Tuning an antibody Fv against ribosomal protein uS9

A tryptophan on a beta strand, with arginines and a lysine nearby, is the landmark of this site on small ribosomal subunit protein uS9. Nothing here is measured in a lab: structures and outcomes alike are computed predictions.

Target: MAVEVSERTYATGRRKTAVAKVWLMPGTGEIRVNGQTVSQYFGRVTLEREILRPFQVTETEGKFDVQARLLGGGVAAQAIALRHGIARALSSLNPEFHTPLKRAGLLTRDPRMKERRKYGLKKARKAPQFSKR

Starting Fv: VH: QITLKESGPTLVKPTQTLTLTCTFSGFSLTSGEVEVSWIRQPPGKALEWLASIWGDDVKGNNPSLKSRLTVTKDTSKNQVVLTMTNMDPVDTATYYCARHATGFRGQGIIAVWGQGTLVTVSS VL: DIQMTQSPSSLSTSVGDRVTITCRASQGISKYLAWYQQKPGKAPKLLIYAASSLQSGVASRFSGSGSGTDFTFTISSLQPEDVATYFCQQGLSWSPTFGQGTKLEIK

HC and LC mark the antibody's heavy and light chains, each numbered sequentially rather than by an antibody scheme. Residues without a chain label belong to the target, including that tryptophan, W23. The baseline is the best design so far.

In round 1, the binder carrying HC G32Y is predicted to underperform the baseline. The backbone of this CDR-H1 glycine hydrogen bonds to Y10 and K21, and with tyrosine the complex cannot be placed reliably. Such a close approach probably leaves no room for a ring.

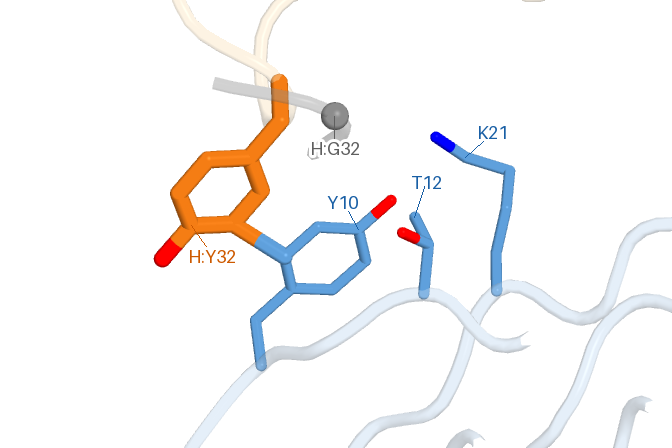
HC G32Y beside Y10, T12 and K21, with the old side chain gray, the new one orange and target residues blue. These views use one predicted model apiece and draw its polar contacts as dashes; a bond that most other predictions lack is treated as absent in the text.

In round 2, the binder bearing HC G32I/D56Y/T102M is modelled to stick worse than the baseline. Besides changing the same glycine, it replaces HC T102, which rests against E4, and HC D56 in CDR-H2, which hydrogen bonds to T12 and forms salt bridges with R14 and K21. No dependable binding geometry emerges. Losing the acid is a plausible cost, but the swaps cannot be separated.

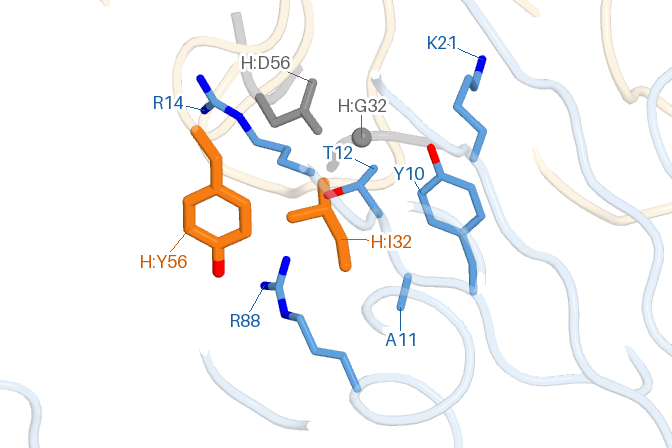
HC G32I/D56Y near Y10, T12, R14 and K21.

Round 3 introduces HC V58D, which lowers predicted affinity. The CDR-H2 valine makes a hydrophobic contact with V19, while the variant's placement is uncertain. Even on a basic surface, a carboxylate is likely a poor partner for a nonpolar spot.

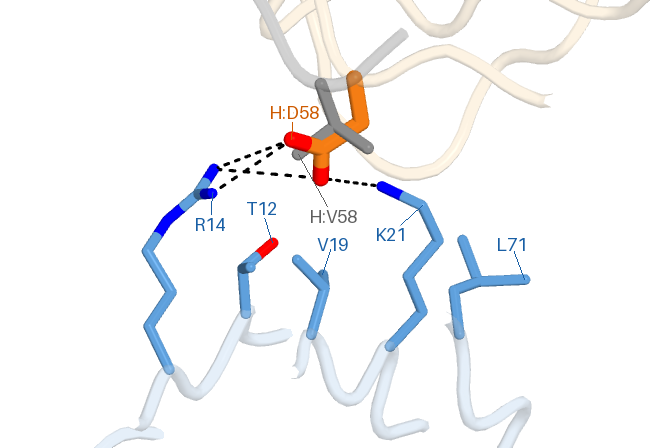
HC V58D with R14, V19, K21 and L71.

For round 4, one would expect LC L92E to bind about as tightly as the baseline. This CDR-L3 position trades packing against N34 for a hydrogen bond to the G35 backbone, and HC A101 loses touch with V3. The target loop seems to accept either chemistry, and the leucine stays.

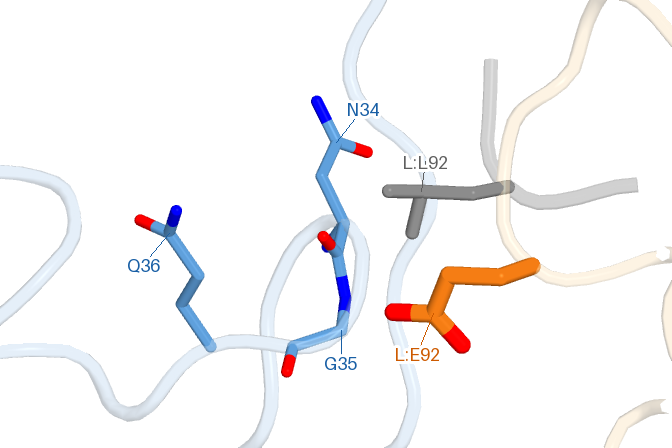
LC L92E beside N34, G35 and Q36.

Round 5 brings HC D56S, computed to fall short of the baseline in binding. The aspartate's links to T12, R14 and K21 give way to a complex with no trustworthy arrangement. Serine adds no bulk, so this single swap suggests that the carboxylate itself matters.

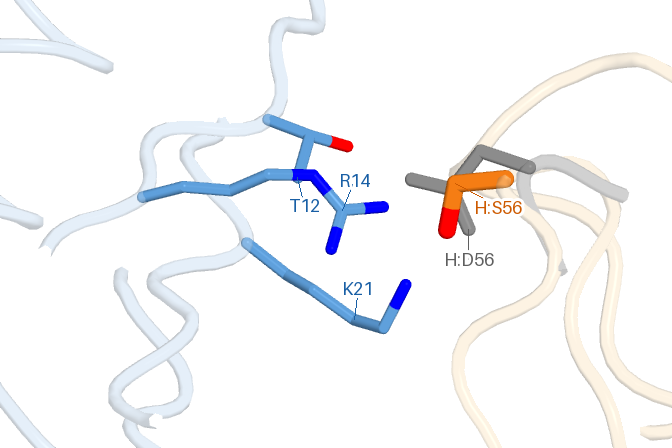
HC D56S laid onto the earlier design's pose, with T12, R14 and K21.

In round 6, the HC Q107N binder is predicted to stick about as well as the baseline. The shorter CDR-H3 amide still lies against W23 and R69. The pose moves, LC Q55 meets M1, and the salt bridge from HC R99 to E4 disappears. These changes apparently balance, and the swap is not kept.

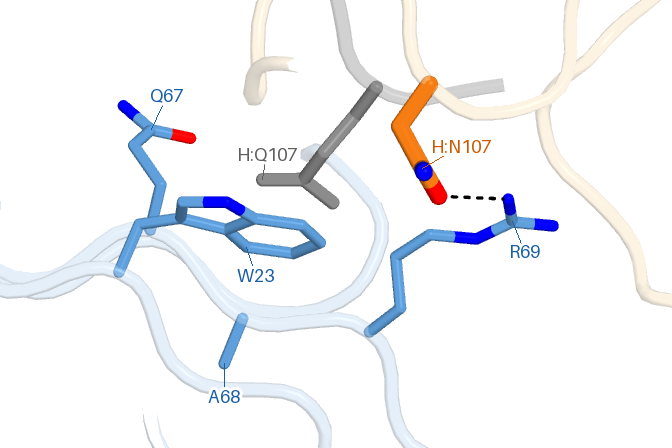
HC Q107N with W23, Q67 and R69.

Introducing HC G103Q in round 7 raises predicted affinity. The CDR-H3 glycine only grazes V5 and W23, and the glutamine has no consistent partner. The binder repositions, losing contacts from HC R99 to E4, HC A101 to V3 and HC F104 to Q67. The contacts do not explain the gain, though replacing glycine may restrict the loop's shape. This becomes the baseline.

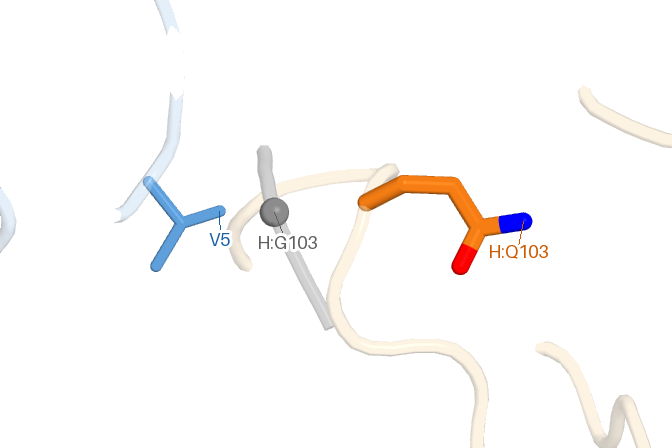
HC G103Q near V5, with the old binder laid onto the new pose.

In round 8, one would expect HC R105A to bind more tightly than the baseline. The CDR-H3 arginine lies against M25 and Q67, with a backbone hydrogen bond to Q67, whereas alanine settles against R8 and W23. LC S93 gains a backbone hydrogen bond to R69, and HC W54 leaves L71. A small neutral residue plausibly fits this arginine-rich face better than another long cation. The swap is carried forward.

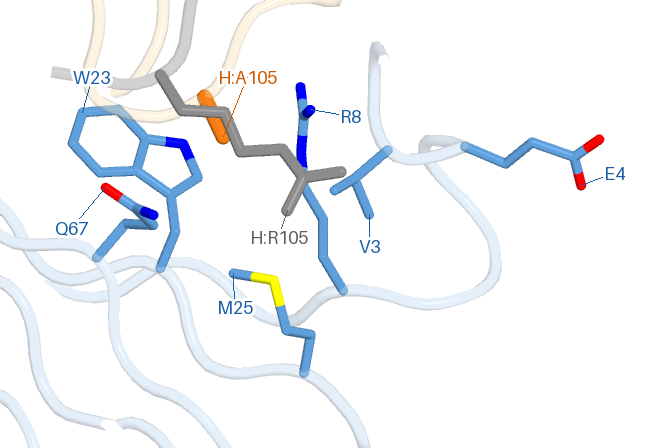
HC R105A with R8, W23, M25 and Q67.

Round 9 combines HC D56W/G106Y with LC S93Q and is predicted to underperform the baseline by a wide margin. Beforehand, HC D56 holds T12 and K21, HC G106 skims W23 and R69, and the LC S93 backbone bonds to R69. Afterwards, no convincing placement is found. Round 5 makes the lost aspartate a suspect, without clearing the other swaps.

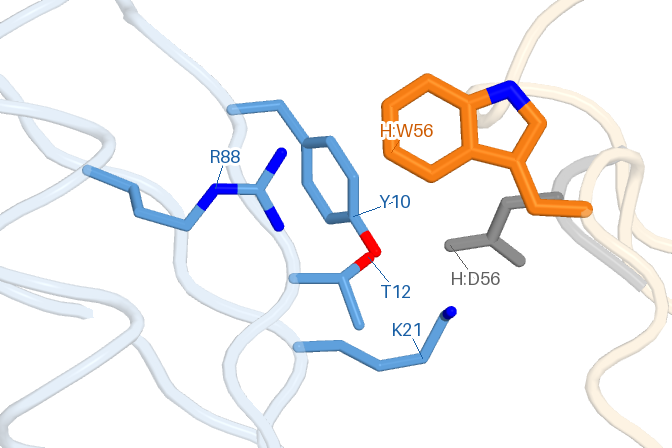
HC D56W laid onto the earlier design's pose, with Y10, T12, K21 and R88.

In round 10, the binder bearing HC W54Y is modelled to hold on about as well as the baseline. Either ring at this CDR-H2 position leans on K21, so the smaller aromatic seems sufficient to cover the lysine's hydrocarbon stem. Tryptophan stays.

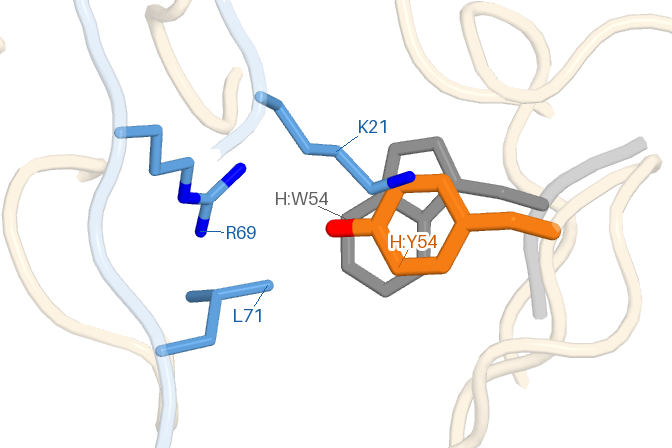
HC W54Y with K21, R69 and L71.

Round 11 introduces HC T102I/F104H/G106Y into CDR-H3, raising predicted affinity. HC I102 keeps the threonine's backbone hydrogen bond to R8, and HC Q103 adds its own. HC H104 has no stable partner, where phenylalanine touched A2. HC Y106 packs against W23, Q67 and R69, while LC Y32 loses its hydrogen bond to Q67.

Tyrosine suits a surface of indole, amide and guanidinium groups that glycine hardly reaches, but the credit belongs to the whole set, which joins the baseline. HC G106Y also appears in round 9, so a losing combination need not condemn every member.

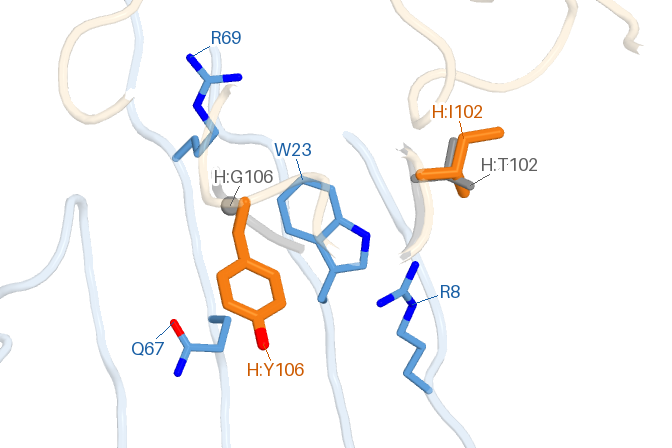
HC T102I/G106Y with R8, W23, Q67 and R69, the old binder laid onto the new pose.

For round 12, one would expect HC E33D/G108A with LC Y32K to bind more weakly than the baseline. The shorter CDR-H1 acid keeps the R8 salt bridge and W23 hydrogen bond but stops packing against Y10 and W23. In CDR-L1, lysine only brushes G35, where tyrosine packed and bonded to the backbone. HC A108, like the glycine, scarcely reaches R69.

Elsewhere, HC D56 exchanges T12 and R14 for Y10, HC G32 loses its bond to Y10, and HC A105 gains a backbone bond to R69. Looser packing and a disturbed polar network could explain the decline, though no swap is isolated. None is kept.

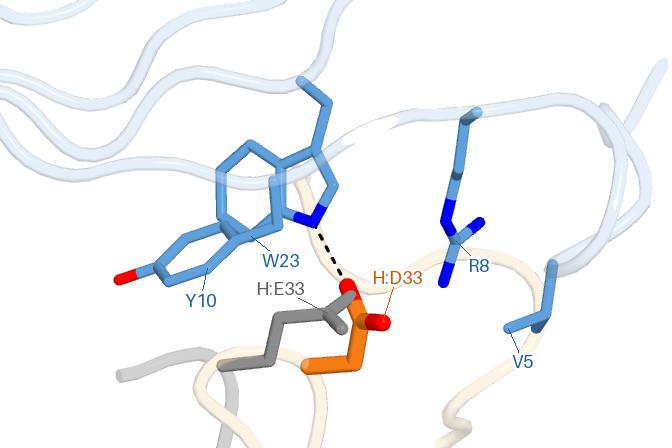
HC E33D with R8, Y10 and W23.

In round 13, the binder carrying LC W94Y roughly matches the baseline in predicted binding. Tryptophan in CDR-L3 touches L71 and F130, and tyrosine retains only L71, while HC Y106 picks up a hydrogen bond to the M1 backbone. Either aromatic appears adequate, and the baseline is unchanged.

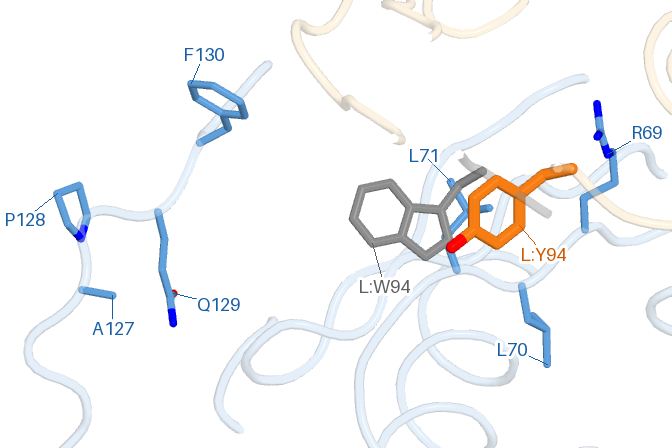
LC W94Y near L71 and F130.

In round 14, the HC G60A binder is predicted to stick better than the baseline. The CDR-H2 glycine has only a glancing contact with F130, and alanine makes no lasting one. The contacts offer no explanation, although a steadier local backbone is possible. The alanine is kept.

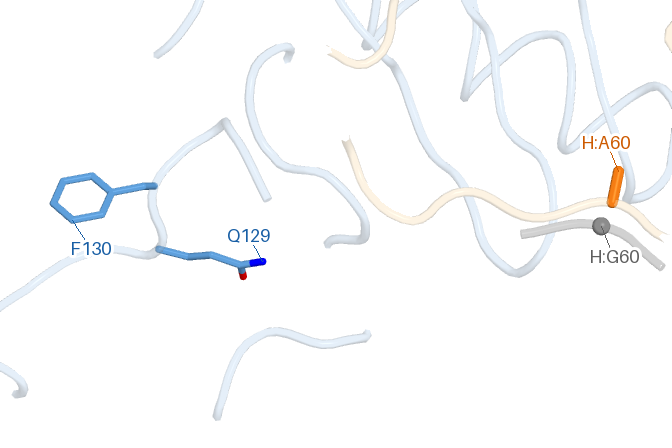
HC G60A near Q129 and F130.

Introducing HC A105R in round 15 lowers predicted affinity. Alanine sits against W23, but the restored arginine finds no regular partner. The pose changes: HC H104 moves against R8, W23 and M25, HC I102 and HC Q103 lose their backbone bonds to R8, and HC Y106 leaves W23. As in round 8, arginine's size or charge seems unwelcome, so alanine stays.

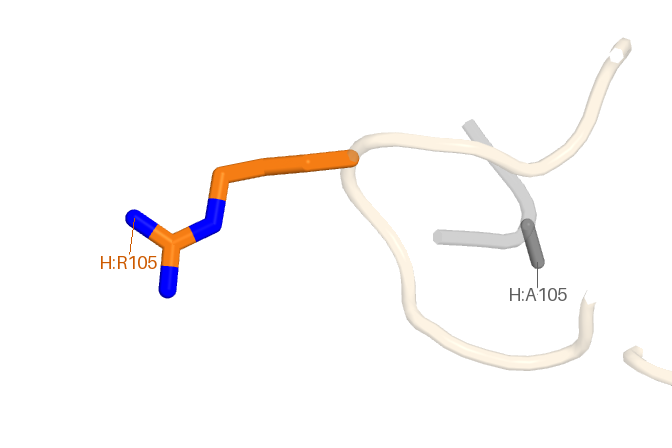
HC A105R with the old binder laid onto the new pose and no target residue close enough to draw.

The best design overall is the round 14 baseline, carrying HC G60A/T102I/G103Q/F104H/R105A/G106Y and an unchanged LC. It is predicted to bind far better than the start, with moderate confidence in the modelled interface.

Final Fv: VH: QITLKESGPTLVKPTQTLTLTCTFSGFSLTSGEVEVSWIRQPPGKALEWLASIWGDDVKANNPSLKSRLTVTKDTSKNQVVLTMTNMDPVDTATYYCARHAIQHAYQGIIAVWGQGTLVTVSS VL: DIQMTQSPSSLSTSVGDRVTITCRASQGISKYLAWYQQKPGKAPKLLIYAASSLQSGVASRFSGSGSGTDFTFTISSLQPEDVATYFCQQGLSWSPTFGQGTKLEIK

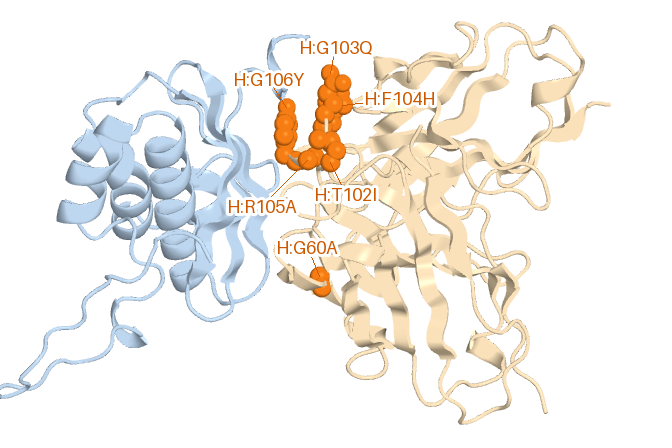
The final complex, with the target pale blue, the binder pale orange and side chains that differ from the start as orange spheres.

The predictions favor a binder that meets this target's basic residues with well-placed acids: HC D56 for R14 and K21, HC E33 for R8, and the untested HC E35 for R69. They favor glycine at HC 32, close to Y10 and K21, and a nonpolar HC 58 against V19. Around W23, the preferred CDR-H3 has a small HC 105 and, as part of a set, an aromatic HC 106 with backbone bonds from HC 102 and HC 103 to R8. Glutamine at HC 103 and alanine at HC 60 do better than glycine, perhaps indirectly.

There is latitude for tyrosine at HC 54 or LC 94, glutamate at LC 92 and asparagine at HC 107. The changes to avoid, according to the predictions, are bulk at HC 32, loss of the HC 56 acid, aspartate at HC 58 and arginine at HC 105.